# Designing a minibinder for the bacterial nucleoside diphosphate kinase regulator

Target sequence: MKKDIDAKKIYITEDDMNRLEEVLAIAARNAKRDFKHLEGLTKELMKAEIVDSTEIPSNVITMNSRVLLNDLEQNVTKEYVVAYPGDANIEQNRVSVLSPLGTAMIGCRVGHILKVKTPTGERRLKVQKILYQPEKAGDYHL

Starting binder: MEEEEEEEEDEEAARRIIRLIRALIRKIRKYMKENPKELSGSETRQFRFMIRLLKILLRALEEGNIEAERVVIFLLFILENN

Co-folded model of the target and the binder:
Amino acid sequence: MKKDIDAKKIYITEDDMNRLEEVLAIAARNAKRDFKHLEGLTKELMKAEIVDSTEIPSNVITMNSRVLLNDLEQNVTKEYVVAYPGDANIEQNRVSVLSPLGTAMIGCRVGHILKVKTPTGERRLKVQKILYQPEKAGDYHL
Amino acid sequence: MEEEEEEEEDEEAARRIIRLIRALIRKIRKYMKENPKELSGSETRQFRFMIRLLKILLRALEEGNIEAERVVIFLLFILENN
């Protein structure tokens, strides 16, 4: 049993990690522009326990998961998809994993409170529910 | 004159960081090769990610896409999590 239950533990599948490593490589090639995103995502990925895609808990946000987040300051719930940068689309609430929100979401479990810095201050967003997780649905090819 | 001296110091710092990264990669690979039964699957995956990250940073530093001072931030973070 892990004695440090207060530590926020995030989980990322080996398949997602392999693709996220390419995201980091691209960001590093553009680090003059993308350093903050590179730093943020790298820091989160270093905290992760890397697990097999068939062993990821169903309550963990993985790449391409559709998730309900509750903004605790505004008391508003919105649906988001964590997307690779090339698939991001703000109008469809598909947030890039390199964005502050996407980076905060990846690997987190239902019940976690995400802290995201915005130009107007820090927002606290509770992970309320995962509506679609590719791994639980058997969609390992996304 | 001051600009040339600062540029030489930055290049020397970059060379030192490059050597450190290469040495760290070698040490991690040697440890994994010599201790295969002492590493869990999760630990092995973590070491592989760390090597990949170090290679990414090394290439970016060699190509001039990232400054040595910024690479140090990542190195310190990597060491803090191990």

All structures and outcomes here come from computation, and none has been measured in the lab.

## The flanks of the interface

How does a design with R52K and R70Y compare with its parent, the best binder so far? In that starting binder, R52 on helix 2 rests against target E21, and R70 on helix 3 against target F35.

It is predicted to do far worse. No reliable binding pose emerges, so there are no new contacts to inspect. Lysine's shorter reach or the lost charge at 70 could be responsible. The starting binder stays the parent.

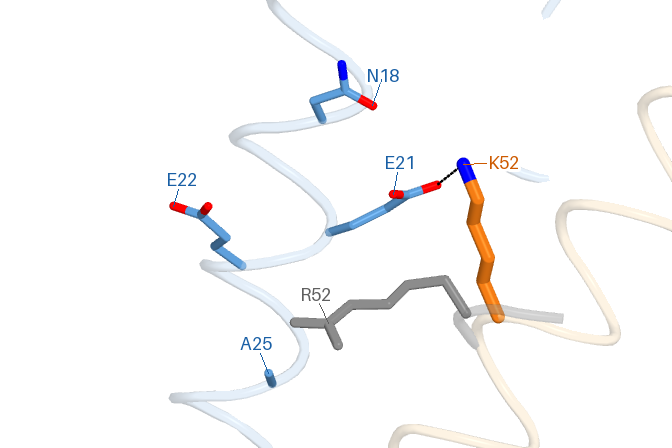
R52K near target N18, E21, E22 and A25, with the old side chain in gray, the new in orange and target residues in blue. Each close-up shows one of several predicted models, with close polar atoms joined by dashes; the text follows the consensus of the predictions, so the two can differ.

Do R70K and F77Y make a better binder? Both sit on helix 3, where R70 touches target F35 and F77 lies against target K43 and M46.

Yes, the prediction improves, and both mutations carry forward. K70 and Y77 keep the same partners, so the contacts don't explain the gain. Both swaps are conservative, and tyrosine's hydroxyl may suit a partly polar surface, but neither can be credited alone.

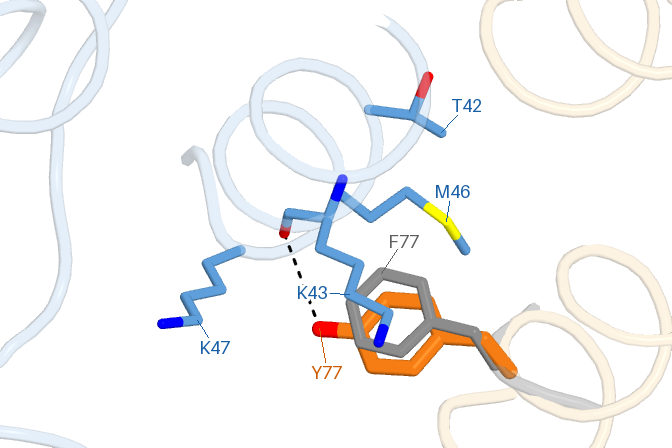
F77Y beside target T42, K43, M46 and K47.

Do Y77W and I78L raise affinity? The parent's Y77 contacts target K43 and M46, and its I78 also leans on that methionine.

No, predicted affinity falls sharply. The new side chains keep those partners, but binder I73 and F74 lose target F35, and binder R45 loses a salt bridge to target E14. A larger ring and a differently branched neighbor may unsettle how the binder sits.

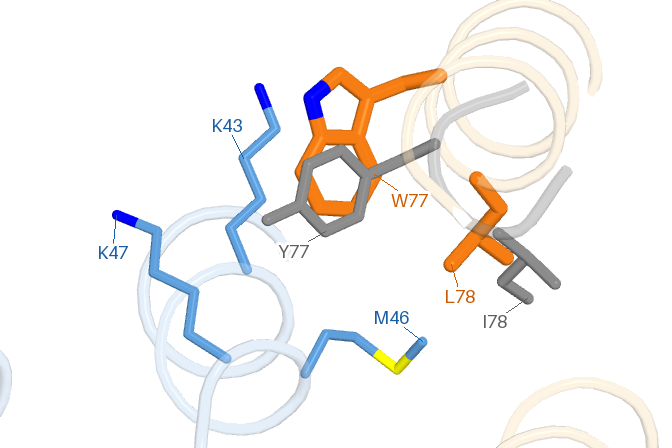
Y77W and I78L beside target K43, M46 and K47.

## Helix 2 and the center of the site

How does the binder fare with S42D and I78V? S42, on helix 2, only grazes target E49 and I50, while I78 touches target M46.

It is expected to fall far behind the parent. The pose shifts, V78 reaches target T42 as well as M46, and binder F49, M50 and L57 gain packing. However, binder R45 and Q46 lose their hydrogen bonds to the target backbone, and the R45 salt bridge goes too. Placing aspartate beside the target's acidic E49 may contribute.

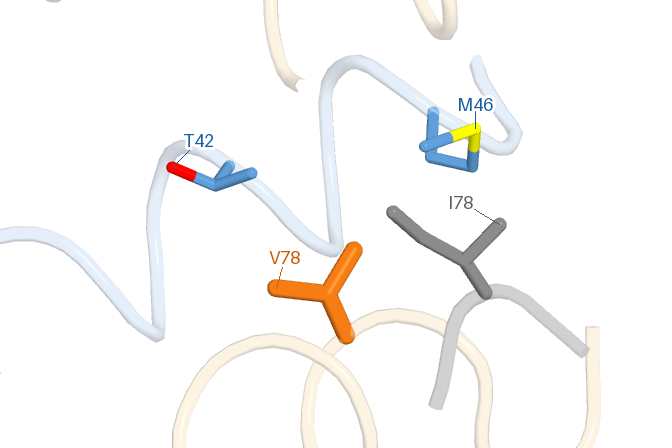
I78V near target T42 and M46, with the old binder laid onto the new pose.

Is the binder better with F49P and L53R? F49 nestles among target M17, E21, L24, L45 and M46, and L53, a turn along helix 2, touches target T42.

No, it is predicted to be much worse, with no dependable pose. Proline removes a large hydrophobic ring and tends to break helices, while arginine brings charge to a largely nonpolar patch. Either could be enough.

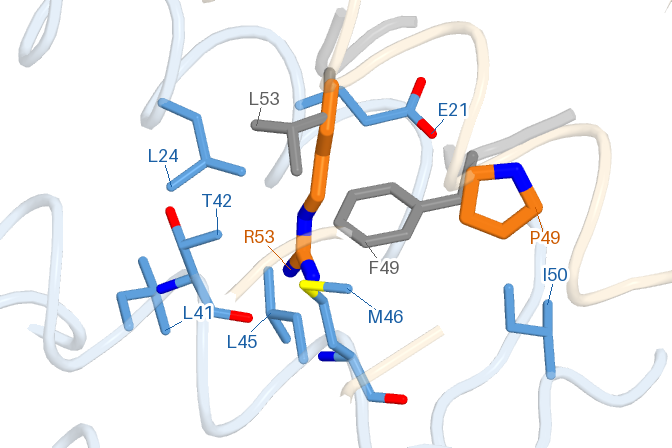
F49P and L53R laid onto the parent's pose, near target E21, L24, L41, T42, L45, M46 and I50.

## Helix 3 and the patch around target F35

Do S42Q and F74R strengthen binding? S42 brushes target E49 and I50, and F74 fills the space between target F35, L38, E39 and T42.

No, modelled binding is far weaker, and the binder has no clear placement. Although arginine could pair with target E39, its charged tip is probably a poor fit against F35 and L38. The longer side chain at 42 may also interfere.

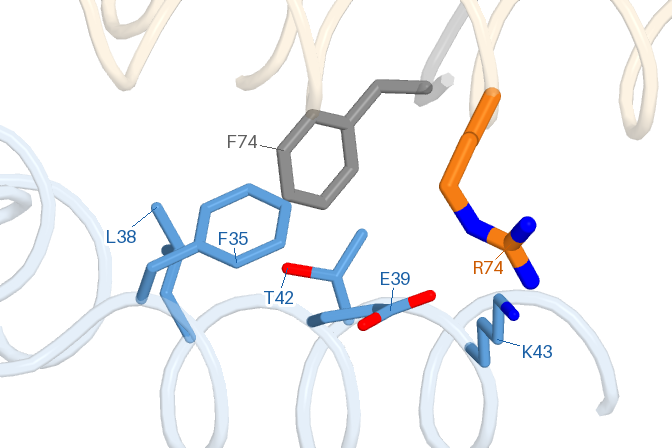
F74R laid onto the parent's pose, among target F35, L38, E39, T42 and K43.

What happens with K70M and F74Y? Both parent residues touch target F35, and F74 also meets target L38, E39 and T42.

This design is predicted to trail the parent badly, again without a trustworthy pose. The changes look modest, but tyrosine may push a hydroxyl into a tight spot, and methionine removes a positive charge facing an acidic part of the target.

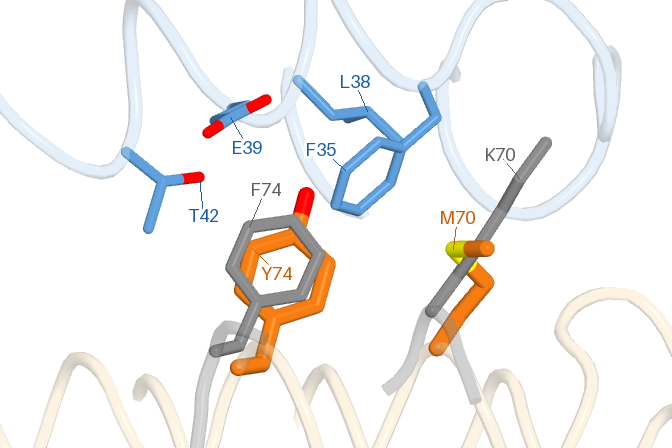
F74Y and K70M beside target F35, L38, E39 and T42.

Do M50Q and F74L improve the binder? M50, on helix 2, makes no lasting target contact, while F74 sits against target F35, L38, E39 and T42.

Yes, the design is predicted to be better, and it becomes the parent. L74 keeps the ring's partners, and Q50 reaches target M46. Binder I73 and Y77 now pack against target E39, to which Y77 also hydrogen bonds. In exchange, binder L53, I56 and Y77 give up packing on target T42, L24 and M46, respectively. The smaller leucine may let helix 3 settle toward E39, though Q50 could share the credit.

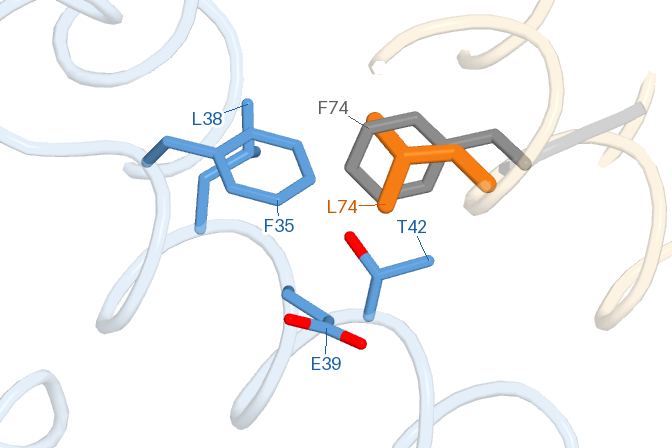
F74L among target F35, L38, E39 and T42.

## The target's strand and neighboring helices

Are S42V and Q46E a gain for affinity? In the new parent, S42 touches target E49 and hydrogen bonds to the backbone of target I50. Q46 bonds to the backbone of target A48.

No, computed affinity drops steeply, and no convincing pose remains. Valine lacks serine's hydroxyl, and glutamate brings negative charge close to target E49 and a backbone carbonyl. Both could make this strand harder to approach.

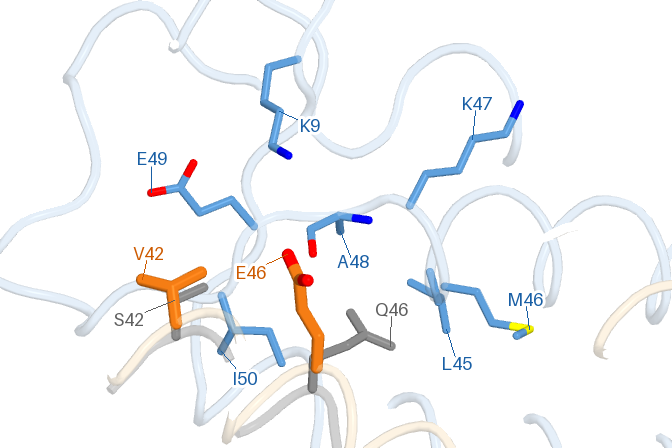
Q46E and S42V near target K9, L45, M46, K47, A48, E49 and I50.

Where do S42D and L74A leave the binder? S42 holds the target strand at E49 and I50, and L74 covers target F35, L38, E39 and T42.

They leave it far below the parent in the prediction, with no settled pose. Alanine is probably too small to fill the patch, and aspartate again sits by an acidic residue. Every replacement of S42 so far has fared badly, though always alongside another mutation.

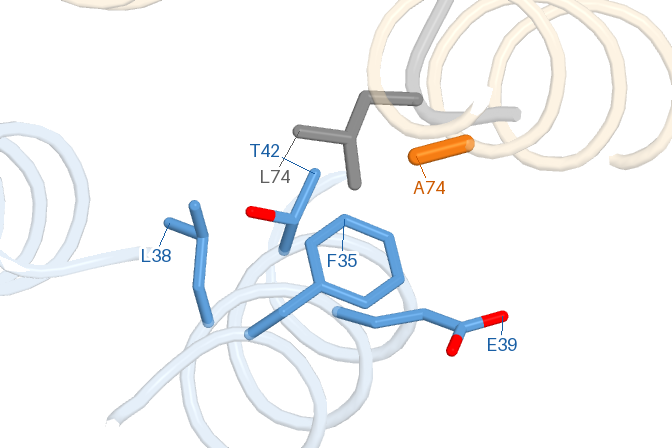
L74A laid onto the parent's pose, facing target F35, L38, E39 and T42.

Do R45K and L53Y make a better binder? R45 packs against target E14 and I50, forming a salt bridge with the first and a backbone hydrogen bond with the second. L53 only skims target L24, T42 and M46.

No, it is predicted to be about the same, so the parent stays. K45 keeps the packing but trades both polar links for a salt bridge to target D52. Y53 packs against target L24, L38, T42 and M46 and hydrogen bonds to T42. There is evidently room for a ring in the model, but the extra contacts bring no net gain.

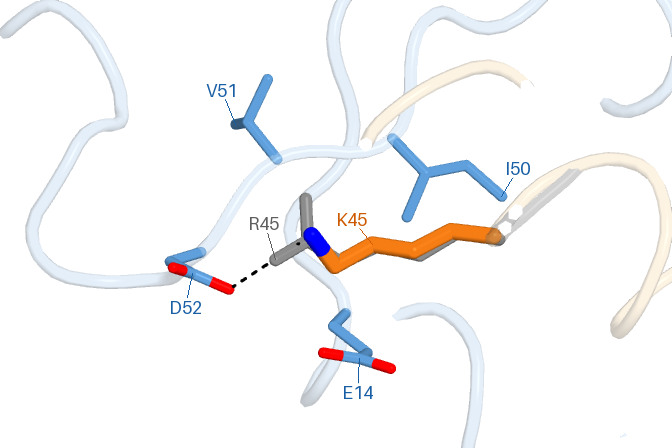
R45K near target E14, I50, V51 and D52.

## Across both binder helices

Does affinity rise with L53M and K70D? L53 lies loosely by target L24, T42 and M46, and K70 rests on target F35.

No, it is predicted to fall a long way. M53 packs against target L24 and T42, D70 still touches target F35, and binder N65 gains a backbone hydrogen bond with target K32. Meanwhile, binder I66 loses target F35 and I73 loses target E39. Since position 53 accepts tyrosine, the charge reversal at 70 is the likelier culprit, perhaps through repulsion from E39.

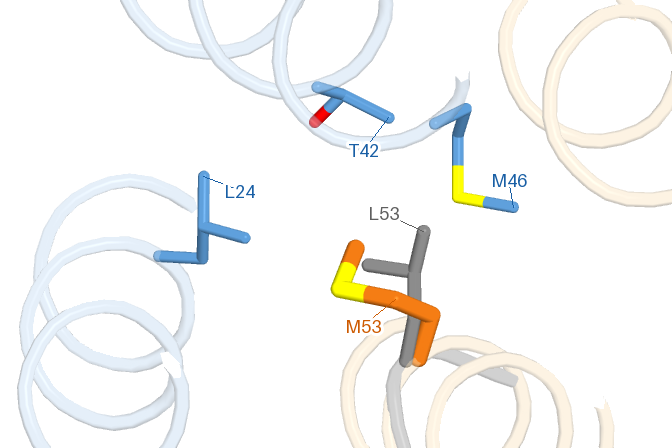
L53M beside target L24, T42 and M46.

How do Q46M and N65Y measure up? Q46 hydrogen bonds to the backbone of target A48, and N65, in the loop between helices 2 and 3, touches target R29.

They probably match the parent. The new methionine loses the hydrogen bond but packs against target M46, A48 and I50, which may compensate. Y65 simply keeps the contact with target R29.

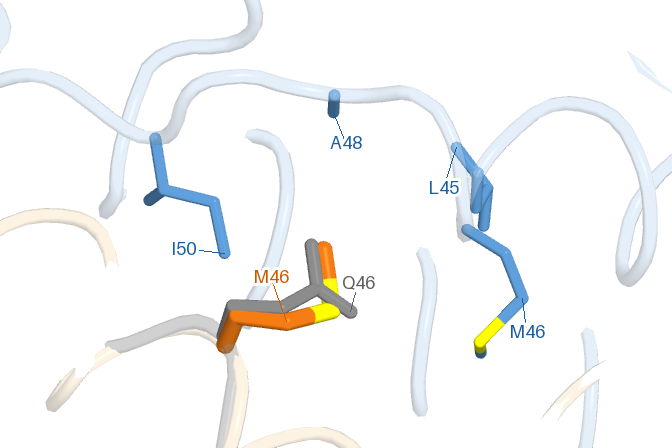
Q46M near target L45, M46, A48 and I50.

Is the binder better when Q46M comes with L53Y? The parent's Q46 bonds to the backbone of target A48, while L53 has only glancing contact with target L24, T42 and M46.

No, the prediction is essentially unchanged. The methionine again lies against target M46, A48 and I50, and Y53 again fills out its patch and hydrogen bonds to target T42. The bond made by Q46 appears replaceable, suggesting that the earlier S42V and Q46E result owes more to the added charge or the lost serine.

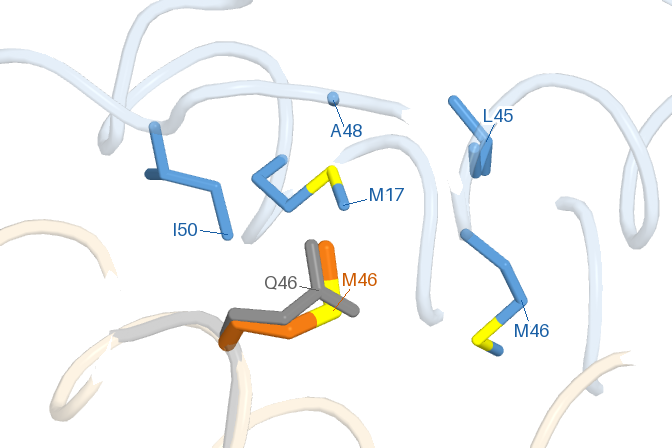
Q46M beside target M17, L45, M46, A48 and I50.

Do F49H and A60F increase affinity? F49 sits among target M17, E21, L24, L45 and M46, and the small A60 faces target A28.

No, expected affinity is much lower. The pose shifts, and H49 hydrogen bonds to target E14 and E21 but leaves L24, L45 and M46. F60 spreads over target A27, A28, F35 and L38. Some other contacts form, but binder S42, Q50 and N65 lose links to the target. Histidine may be too polar for this hollow, and the bulk at 60 may pry the helices apart.

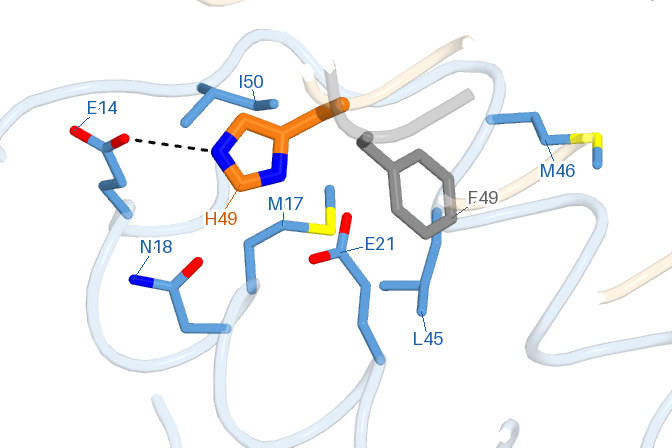
F49H among target E14, M17, N18, E21, L45, M46 and I50.

## The rim of the interface

What do R45K and N65Y do together? R45 packs against and bonds to target E14 and I50, and N65 touches target R29.

The design probably performs like the parent. K45 keeps the packing without a salt bridge or backbone hydrogen bond, and Y65 stays against target R29. Arginine's polar links thus seem dispensable, and their loss in earlier designs may have been more symptom than cause.

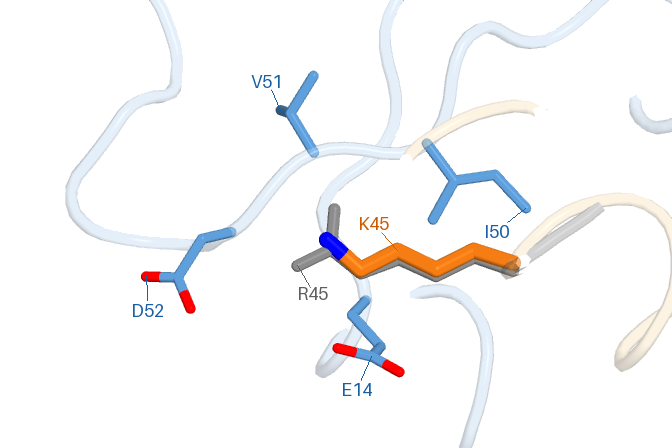
R45K beside target E14, I50, V51 and D52.

Do N65Y and L79Y improve the binder? N65 rests against target R29, and L79, on helix 3, has no persistent target contact.

No, the predicted result is about the same. Y65 keeps its partner, and Y79 merely grazes target M1. Both positions are probably too peripheral for a ring to add much.

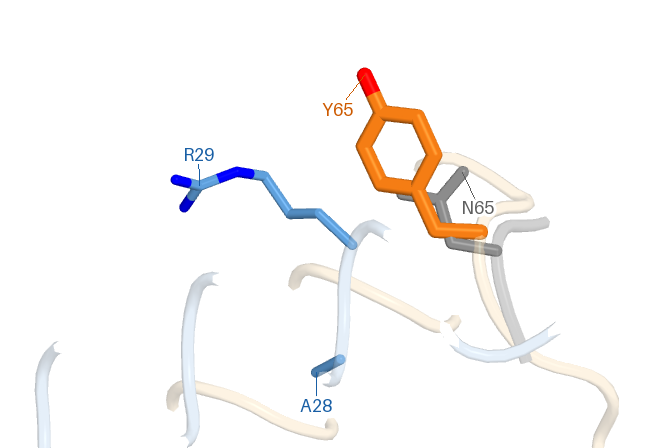
N65Y next to target A28 and R29.

## What this target wants

The best design carries M50Q, R70K, F74L and F77Y. It has a confidently modelled interface and is predicted to be far better than the start.

Final binder: MEEEEEEEEDEEAARRIIRLIRALIRKIRKYMKENPKELSGSETRQFRFQIRLLKILLRALEEGNIEAEKVVILLLYILENN

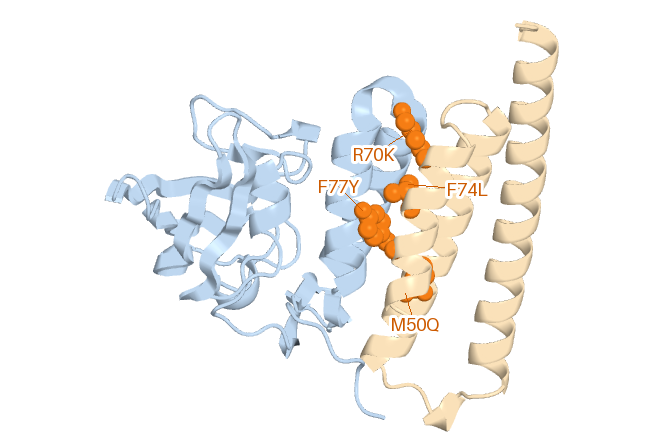
The final complex, with the target in pale blue, the binder in pale orange and the side chains that differ from the start as orange spheres.

The predictions favor hydrophobic anchors on both contacting helices: phenylalanine at binder position 49, against target M17, L24, L45 and M46, and leucine at 74, by target F35 and L38. Around them, they favor lysine at 70, tyrosine at 77 reaching target E39, glutamine at 50 and isoleucine at 78 against target M46, and serine at 42 by the strand. R52, paired with target E21, and the small A60 also look worth keeping.

Binder positions 45, 46, 53, 65 and 79 accept some substitutions without predicted gain. The models argue against acids at 42, 46 or 70, proline or histidine at 49, arginine at 53, extra bulk at 60 or 77, and a tiny, charged or hydroxyl-bearing side chain at 74. Because every design changes a pair of residues, these preferences remain inferences about the individual positions.